The target is the reverse transcriptase zinc-binding domain-containing protein of Absidia glauca.

Target sequence: MWYKAMLQKLPTRLLFHQMGIIDSPACLLCRADIEDMDHLLATCSIRWEIWVSALSLYYPDLSFVPSDILTTIQLFPIPSSILNHKRFYTILSTIQWCIWKAYWNFVFDRQPVRLPAILKTVITNVSVLLSPALDTGD

Starting nanobody, numbered sequentially along the chain: QVQLQESGGGLVQPGGSLRLSCAASGSDEELYIMGWYRQPPGKQREWVATILIEGITKYADSVKGRFAISRDNAKNTVYLQMNDLKPEDTAVYYCNAPHRGRRSWGQGTQVTVSS

This is the structural model for those sequences.
Amino acid sequence: MWYKAMLQKLPTRLLFHQMGIIDSPACLLCRADIEDMDHLLATCSIRWEIWVSALSLYYPDLSFVPSDILTTIQLFPIPSSILNHKRFYTILSTIQWCIWKAYWNFVFDRQPVRLPAILKTVITNVSVLLSPALDTGD
Amino acid sequence: QVQLQESGGGLVQPGGSLRLSCAASGSDEELYIMGWYRQPPGKQREWVATILIEGITKYADSVKGRFAISRDNAKNTVYLQMNDLKPEDTAVYYCNAPHRGRRSWGQGTQVTVSS
């Protein structure tokens, strides 16, 4: 399941800076670039490392660039090499959710971003969401 | 910049076994994911197996039950034990590891299964 509407309600540091609420629009994770929506979703070097690593688990034969992820999130066509669209959206939404949780834990709970732990959580959550026996409620 | 070196390829009869090795160097960090791929003659490269640093493994359907991936984290080395080899397993075998948002490839090692 993809929580696109919920992600669009989360203001970026760029937006907060433009409103005068915070002093710097810089990303708290990478501390090198401005946190606009593309950065919050994919283009951050920290977030992109998570994307590449997680996608290699499920699409080991494919290469992705940040624009592939940004296009799919914003309702543009799924890449033609992807045959199972439901599986693809489930995997992408799970990865984005795990990145968001890692960001939340880093910023608000002072927990470092740990790639192995994030990947294990992705694997667990995708397995649950794609299981026919557990996902029979509708 | 990660450098990957495959070894262990060779000529083997159908039903035989080989063990491939891939050593990674040039990284100051442990590689979280390492995998094996193969390119059969005249075909595109295809995924074979993946192993995570914690030991979680995944396999392509065509090799399940016959191949086993393992790793030695202290040496940043991944292995592929190939049993019950078939002529269709003939390929150049490559290892791969994503690192810092990029995927690094080795030079490959030839495996030939023929009578």

Every structure and outcome here is a computed prediction, and none rests on measurement.

## Trial 1

The binder's Ile33 (CDR1) rests on target Ser53, Leu57 and Leu119, and its Arg103 (CDR3) hydrogen-bonds to the backbone of target Pro60 and Leu62. Do Ile33Leu and Arg103Gln improve on the starting design?

Prediction: No, they are a large step backward, with no reliable pose. The shorter glutamine may fail to reach that backbone, though leucine's different branching could also matter.

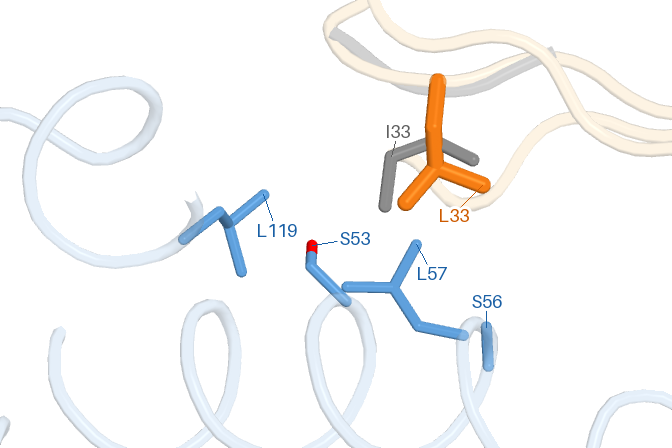
Ile33Leu beside target Ser53, Leu57 and Leu119, with the old side chain gray, the new orange and the target blue. In every panel, a dashed line is a polar contact in that particular model; only those that persist from model to model count as bonds in the text.

## Trial 2

The binder's Gly101 (CDR3) grazes target Trp48, Glu49 and Val52. Does Gly101Arg, with Ile33Lys at the Leu57 contact, make the association less stable?

Prediction: Yes, much less stable, and the binder finds no clear placement. A charge probably sits poorly against the target's leucines, but either replacement could be responsible.

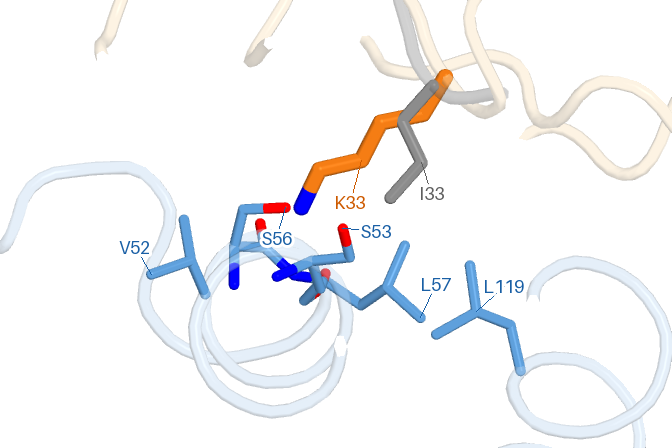
Ile33Lys laid onto the parent's pose, near target Ser53, Leu57 and Leu119.

## Trial 3

The binder's Leu52 (CDR2) lies against target Leu57. Does Leu52Asn, with Gly101Asp near target Glu49, help or harm binding?

Prediction: It harms it greatly, leaving the pose uncertain. Asparagine presumably gives up hydrophobic contact, and aspartate may repel Glu49.

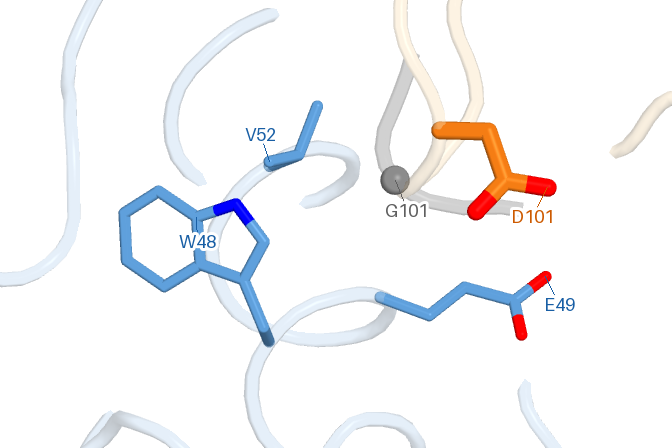
Gly101Asp laid onto the parent's pose, near target Trp48, Glu49 and Val52.

## Trial 4

In the binder, Glu29 has no steady contact, Tyr32 covers target Leu115 and Pro116, and Gly101 makes only glancing contact. Do Glu29Lys, Tyr32Arg and Gly101Asn make a weaker binder?

Prediction: Not weaker but stronger, and this becomes the parent. Arg32 forms a salt bridge with target Glu49 and a hydrogen bond to Ser53, Asn101 meets target Val65, and Lys29 stays free. The pose shifts, moving the binder's Ile33 onto target Val52 and Ser56. The new polar bonds may help, although no replacement is isolated.

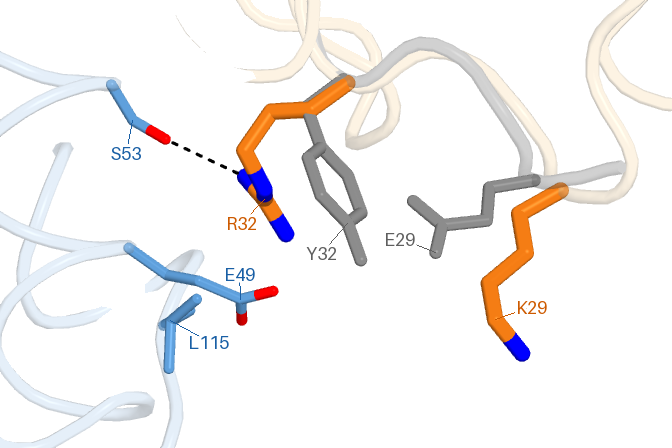
Tyr32Arg and Glu29Lys, with the old binder laid onto the new pose, and target Glu49, Ser53 and Leu115.

## Trial 5

The binder's Arg32 pairs with target Glu49, its Glu54 touches target Pro116, and its Arg103 bonds to target Pro60 and Ser63. Are Arg32Gly, Glu54Pro and Arg103Val likely to strengthen binding?

Prediction: No, they probably weaken it greatly, and no trustworthy pose emerges. Both arginines' side-chain bonds become impossible, and proline may distort CDR2.

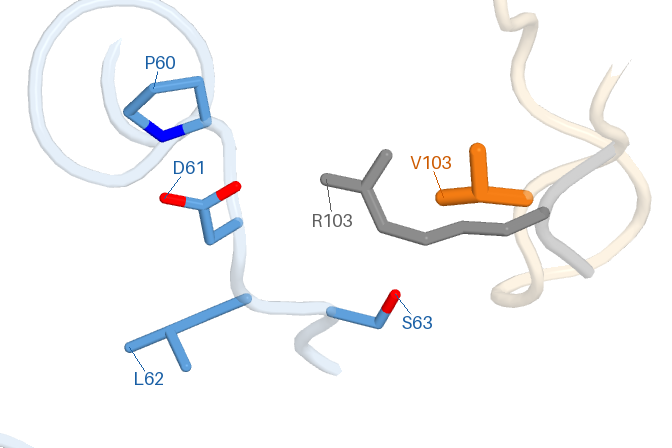
Arg103Val laid onto the parent's pose, near target Pro60, Leu62 and Ser63.

## Trial 6

The binder's Arg32 bonds to target Glu49 and Ser53, while its Leu52 touches target Ser53 and Leu57. Are Arg32Leu and Leu52Val an improvement over the parent?

Prediction: Yes, and both carry forward. In a shifted pose, Leu32 nestles against target Glu49, Ser53, Leu115 and Pro116, and Val52 against target Leu57, Leu119 and Ile123. The binder's Ile33 regains target Ser53 and Leu57. Broader hydrophobic contact seems to outweigh the lost salt bridge.

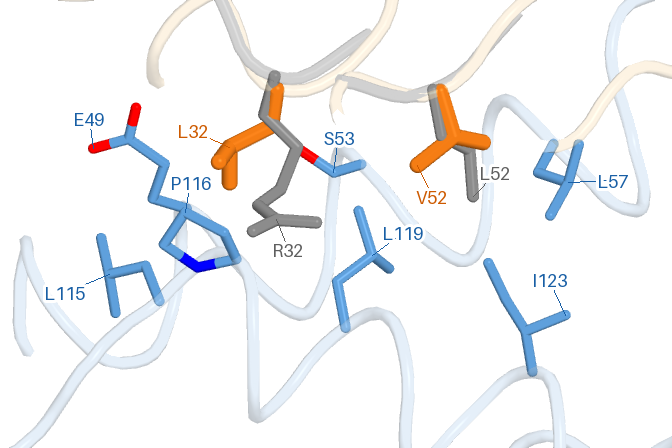
Arg32Leu and Leu52Val, with the old binder laid onto the new pose, near target Glu49, Leu57, Leu115 and Leu119.

## Trial 7

The binder's Lys58 touches target Leu57 near the like-charged Arg87. Its Arg100 touches target Ser45, and its Asn101 bonds to target Trp48 and touches Pro66. Do Lys58Gln, Arg100Asp and Asn101Gly destabilize the association?

Prediction: Yes, severely, with no dependable pose. Glycine cannot keep asparagine's side-chain contacts, and aspartate may be unwelcome near target Glu49. Any relief of repulsion from target Arg87 appears insufficient.

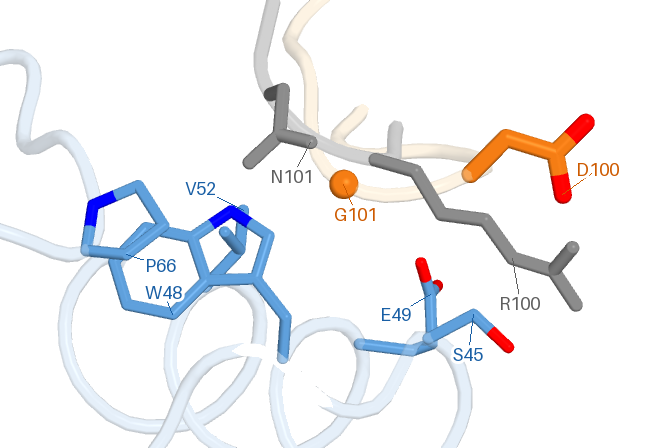
Asn101Gly and Arg100Asp near target Ser45, Trp48, Glu49 and Pro66.

## Trial 8

The binder's Leu32 covers target Leu115 and Pro116, its Lys58 touches target Leu57, and its Arg103 bonds to target Ser56 and Pro60. Do Leu32Thr, Lys58Tyr and Arg103Tyr help or harm?

Prediction: They do great harm, and the docking is unresolved. Threonine may cover too little surface, and the rigid tyrosines may substitute poorly for flexible, positive side chains.

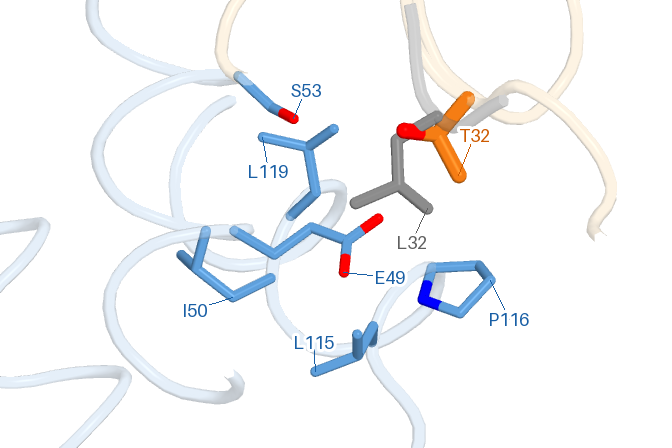
Leu32Thr laid onto the parent's pose, near target Glu49, Ser53, Leu115 and Pro116.

## Trial 9

The binder's Val52 sits against target Leu57, Leu119 and Ile123, and its Arg103 bonds to target Ser56 and Pro60. Might Val52Leu and Arg103His make a weaker binder?

Prediction: Yes, a weaker one. Leu52 keeps all three partners, but His103 only brushes target Val52, Ser56 and Ser63. The binder's Glu54 also leaves target Lys120, while its Arg100 gains a backbone bond to target Glu49. Losing the Arg103 hydrogen bonds is the likeliest cause.

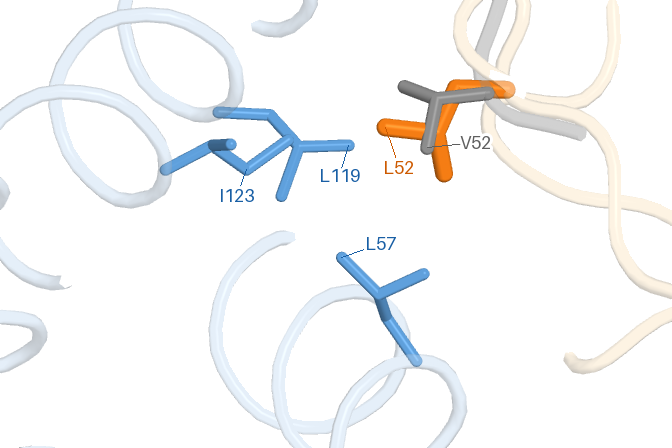
Val52Leu against target Leu57, Leu119 and Ile123.

## Trial 10

The binder's Glu54 touches target Pro116 and Lys120, and its Lys58 touches target Leu57. Are Glu54Met and Lys58Ile likely to strengthen binding?

Prediction: No, they probably weaken it sharply, leaving no credible pose. Glu54 may offer useful charge complementarity to Lys120, and these positions may be too exposed to reward hydrophobic groups.

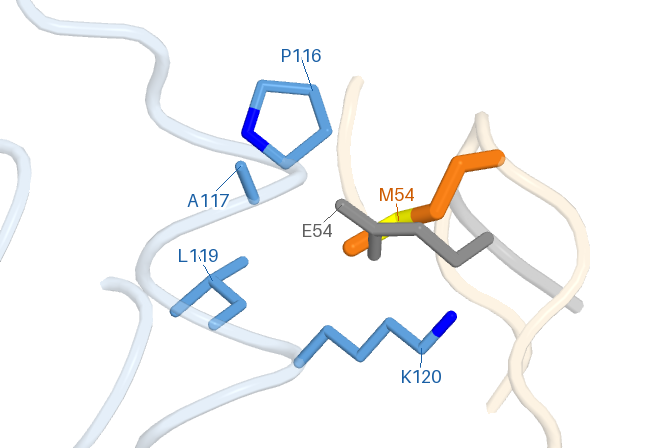
Glu54Met near target Pro116, Leu119 and Lys120.

## Trial 11

The binder's Val52 meets target Leu57, Leu119 and Ile123, its Pro98 meets target Val52, and its Arg103 bonds to target Ser56 and Pro60. Do Val52Ile, Pro98Lys and Arg103Gln improve on the parent?

Prediction: No, they are a major step backward. Ile52 loses target Ile123, Lys98 skims target Ser56 and Pro60, and Gln103 hardly reaches target Ser63. The binder's Trp47 also loses its backbone bond to target Asp61. A loosened CDR3 grip may explain much of this.

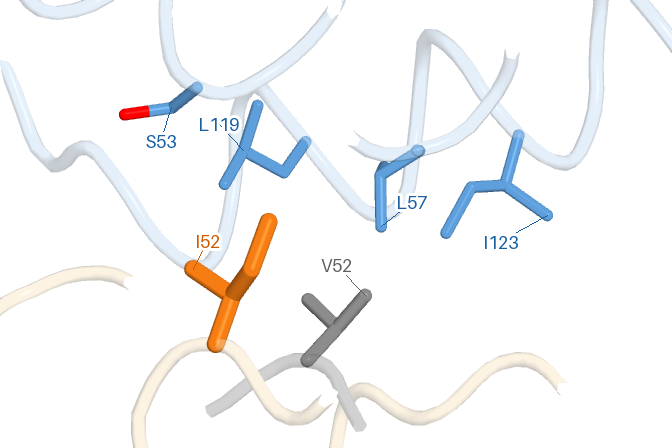
Val52Ile near target Leu57, Leu119 and Ile123.

## Trial 12

The binder's Ile56 touches target Ile123, and its Arg100 touches target Ser45. Do Ile56Thr and Arg100His make the association less stable?

Prediction: No, it becomes more stable, giving a new parent. Both contacts persist, and His100 adds a backbone hydrogen bond to target Trp48. Histidine may seat the loop better, though threonine could share the credit.

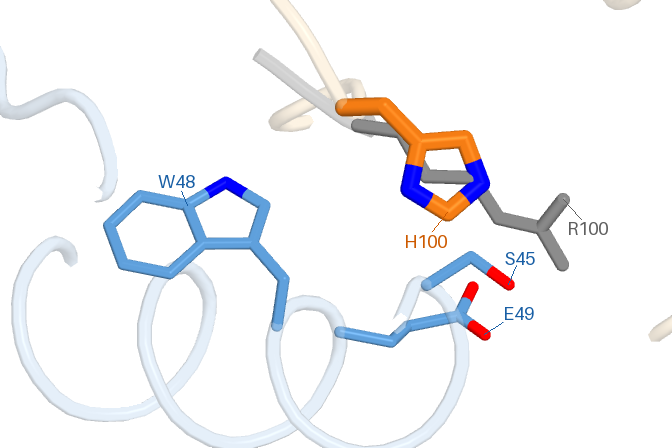
Arg100His near target Ser45, Trp48 and Glu49.

## Trial 13

The binder's Lys58 leans on target Leu57, and its Asn101 now only grazes target Val65. Do Lys58Arg and Asn101Met help or harm?

Prediction: Neither, really, so the parent stays. Arg58 keeps the Leu57 contact and bonds to its backbone, Met101 meets target Trp48 and Pro66, and His100 gains a backbone bond to target Glu49. The added contacts bring no clear benefit, perhaps because Arg58 lies near target Arg87.

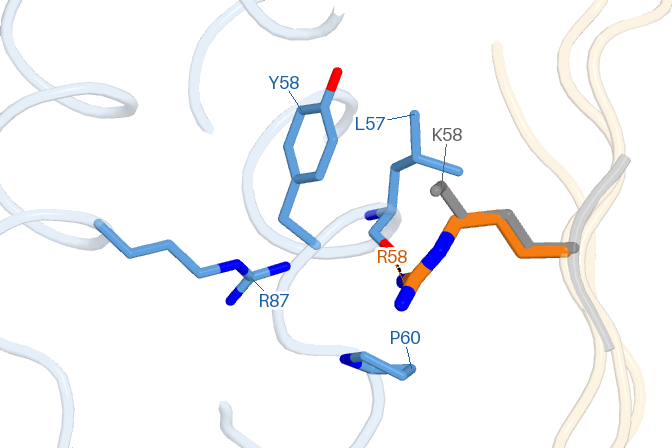
Lys58Arg near target Leu57 and Arg87.

## Trial 14

The binder's Pro98 rests on target Val52 and Ser56, and its His100 engages target Ser45 and Trp48. Would Pro98Ser and His100Tyr make a weaker binder?

Prediction: Yes, far weaker, without a settled pose. Proline may hold CDR3 in shape, and tyrosine may fit poorly where histidine and the flexible arginine are accepted.

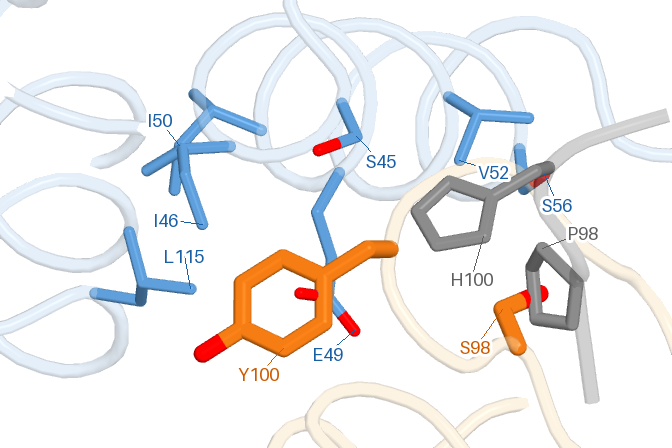
His100Tyr and Pro98Ser laid onto the parent's pose, near target Ser45, Glu49, Val52 and Ser56.

## Trial 15

The binder's Glu54, Lys58 and Pro98 touch target Lys120, Leu57 and the Val52–Ser56 surface, respectively. Are Glu54Val, Lys58Asn and Pro98Arg likely to strengthen binding?

Prediction: No, they probably weaken it greatly, and no convincing pose remains. Lost charge pairing, a shorter reach toward Leu57 and a less rigid CDR3 could each contribute.

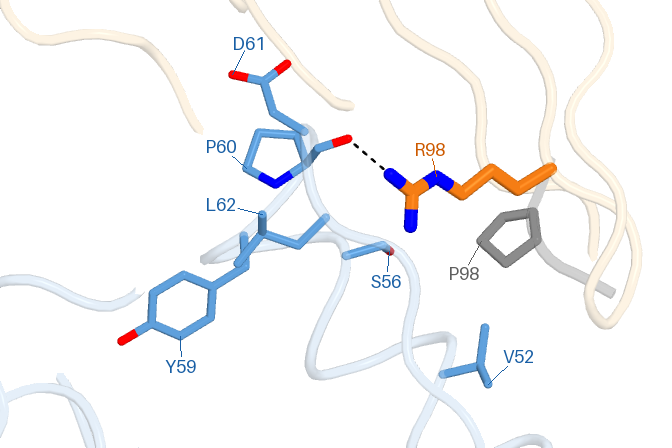
Pro98Arg near target Val52, Ser56 and Pro60.

## What the target wants

The best design comes from trial 12 and carries Glu29Lys, Tyr32Leu, Leu52Val, Ile56Thr, Arg100His and Gly101Asn. It is predicted to bind far better than the starting nanobody, with a confidently modelled interface.

Final sequence: QVQLQESGGGLVQPGGSLRLSCAASGSDKELLIMGWYRQPPGKQREWVATIVIEGTTKYADSVKGRFAISRDNAKNTVYLQMNDLKPEDTAVYYCNAPHHNRRSWGQGTQVTVSS

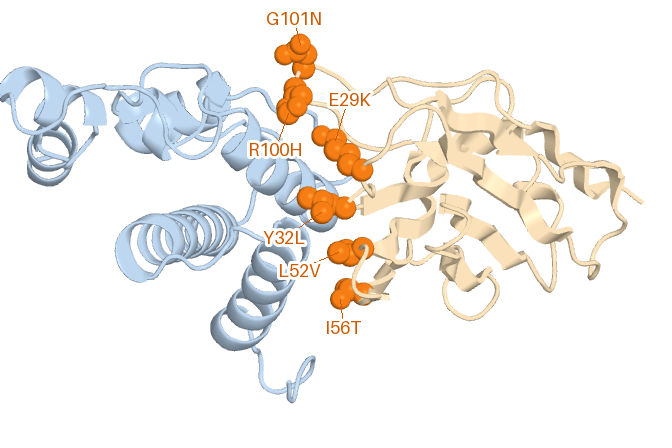
The final complex, with the target pale blue, the binder pale orange and side chains that differ from the start as orange spheres.

The predictions favor aliphatic side chains at binder positions 32, 33 and 52, covering the helical face formed by target Ser53, Leu57, Leu115, Pro116, Leu119 and Ile123. The framework's Tyr37 and Trp47, never varied, hold target Pro60.

Around this core, they favor the binder's Glu54 beside target Lys120, a long positive side chain at 58, Pro98 against target Val52, and His100 by target Ser45 and Trp48. Threonine suits position 56, and 101 accepts asparagine or methionine. Arg103 seems worth keeping: it is not among the final design's main contacts, but every variant replacing it fares worse.

Because replacements always come in groups, individual blame is uncertain. Still, the predictions argue against very small residues at 32, lysine at 33, asparagine at 52, removing the charge at 54 or 58, replacing Pro98, and placing aspartate at 100 or 101 near target Glu49.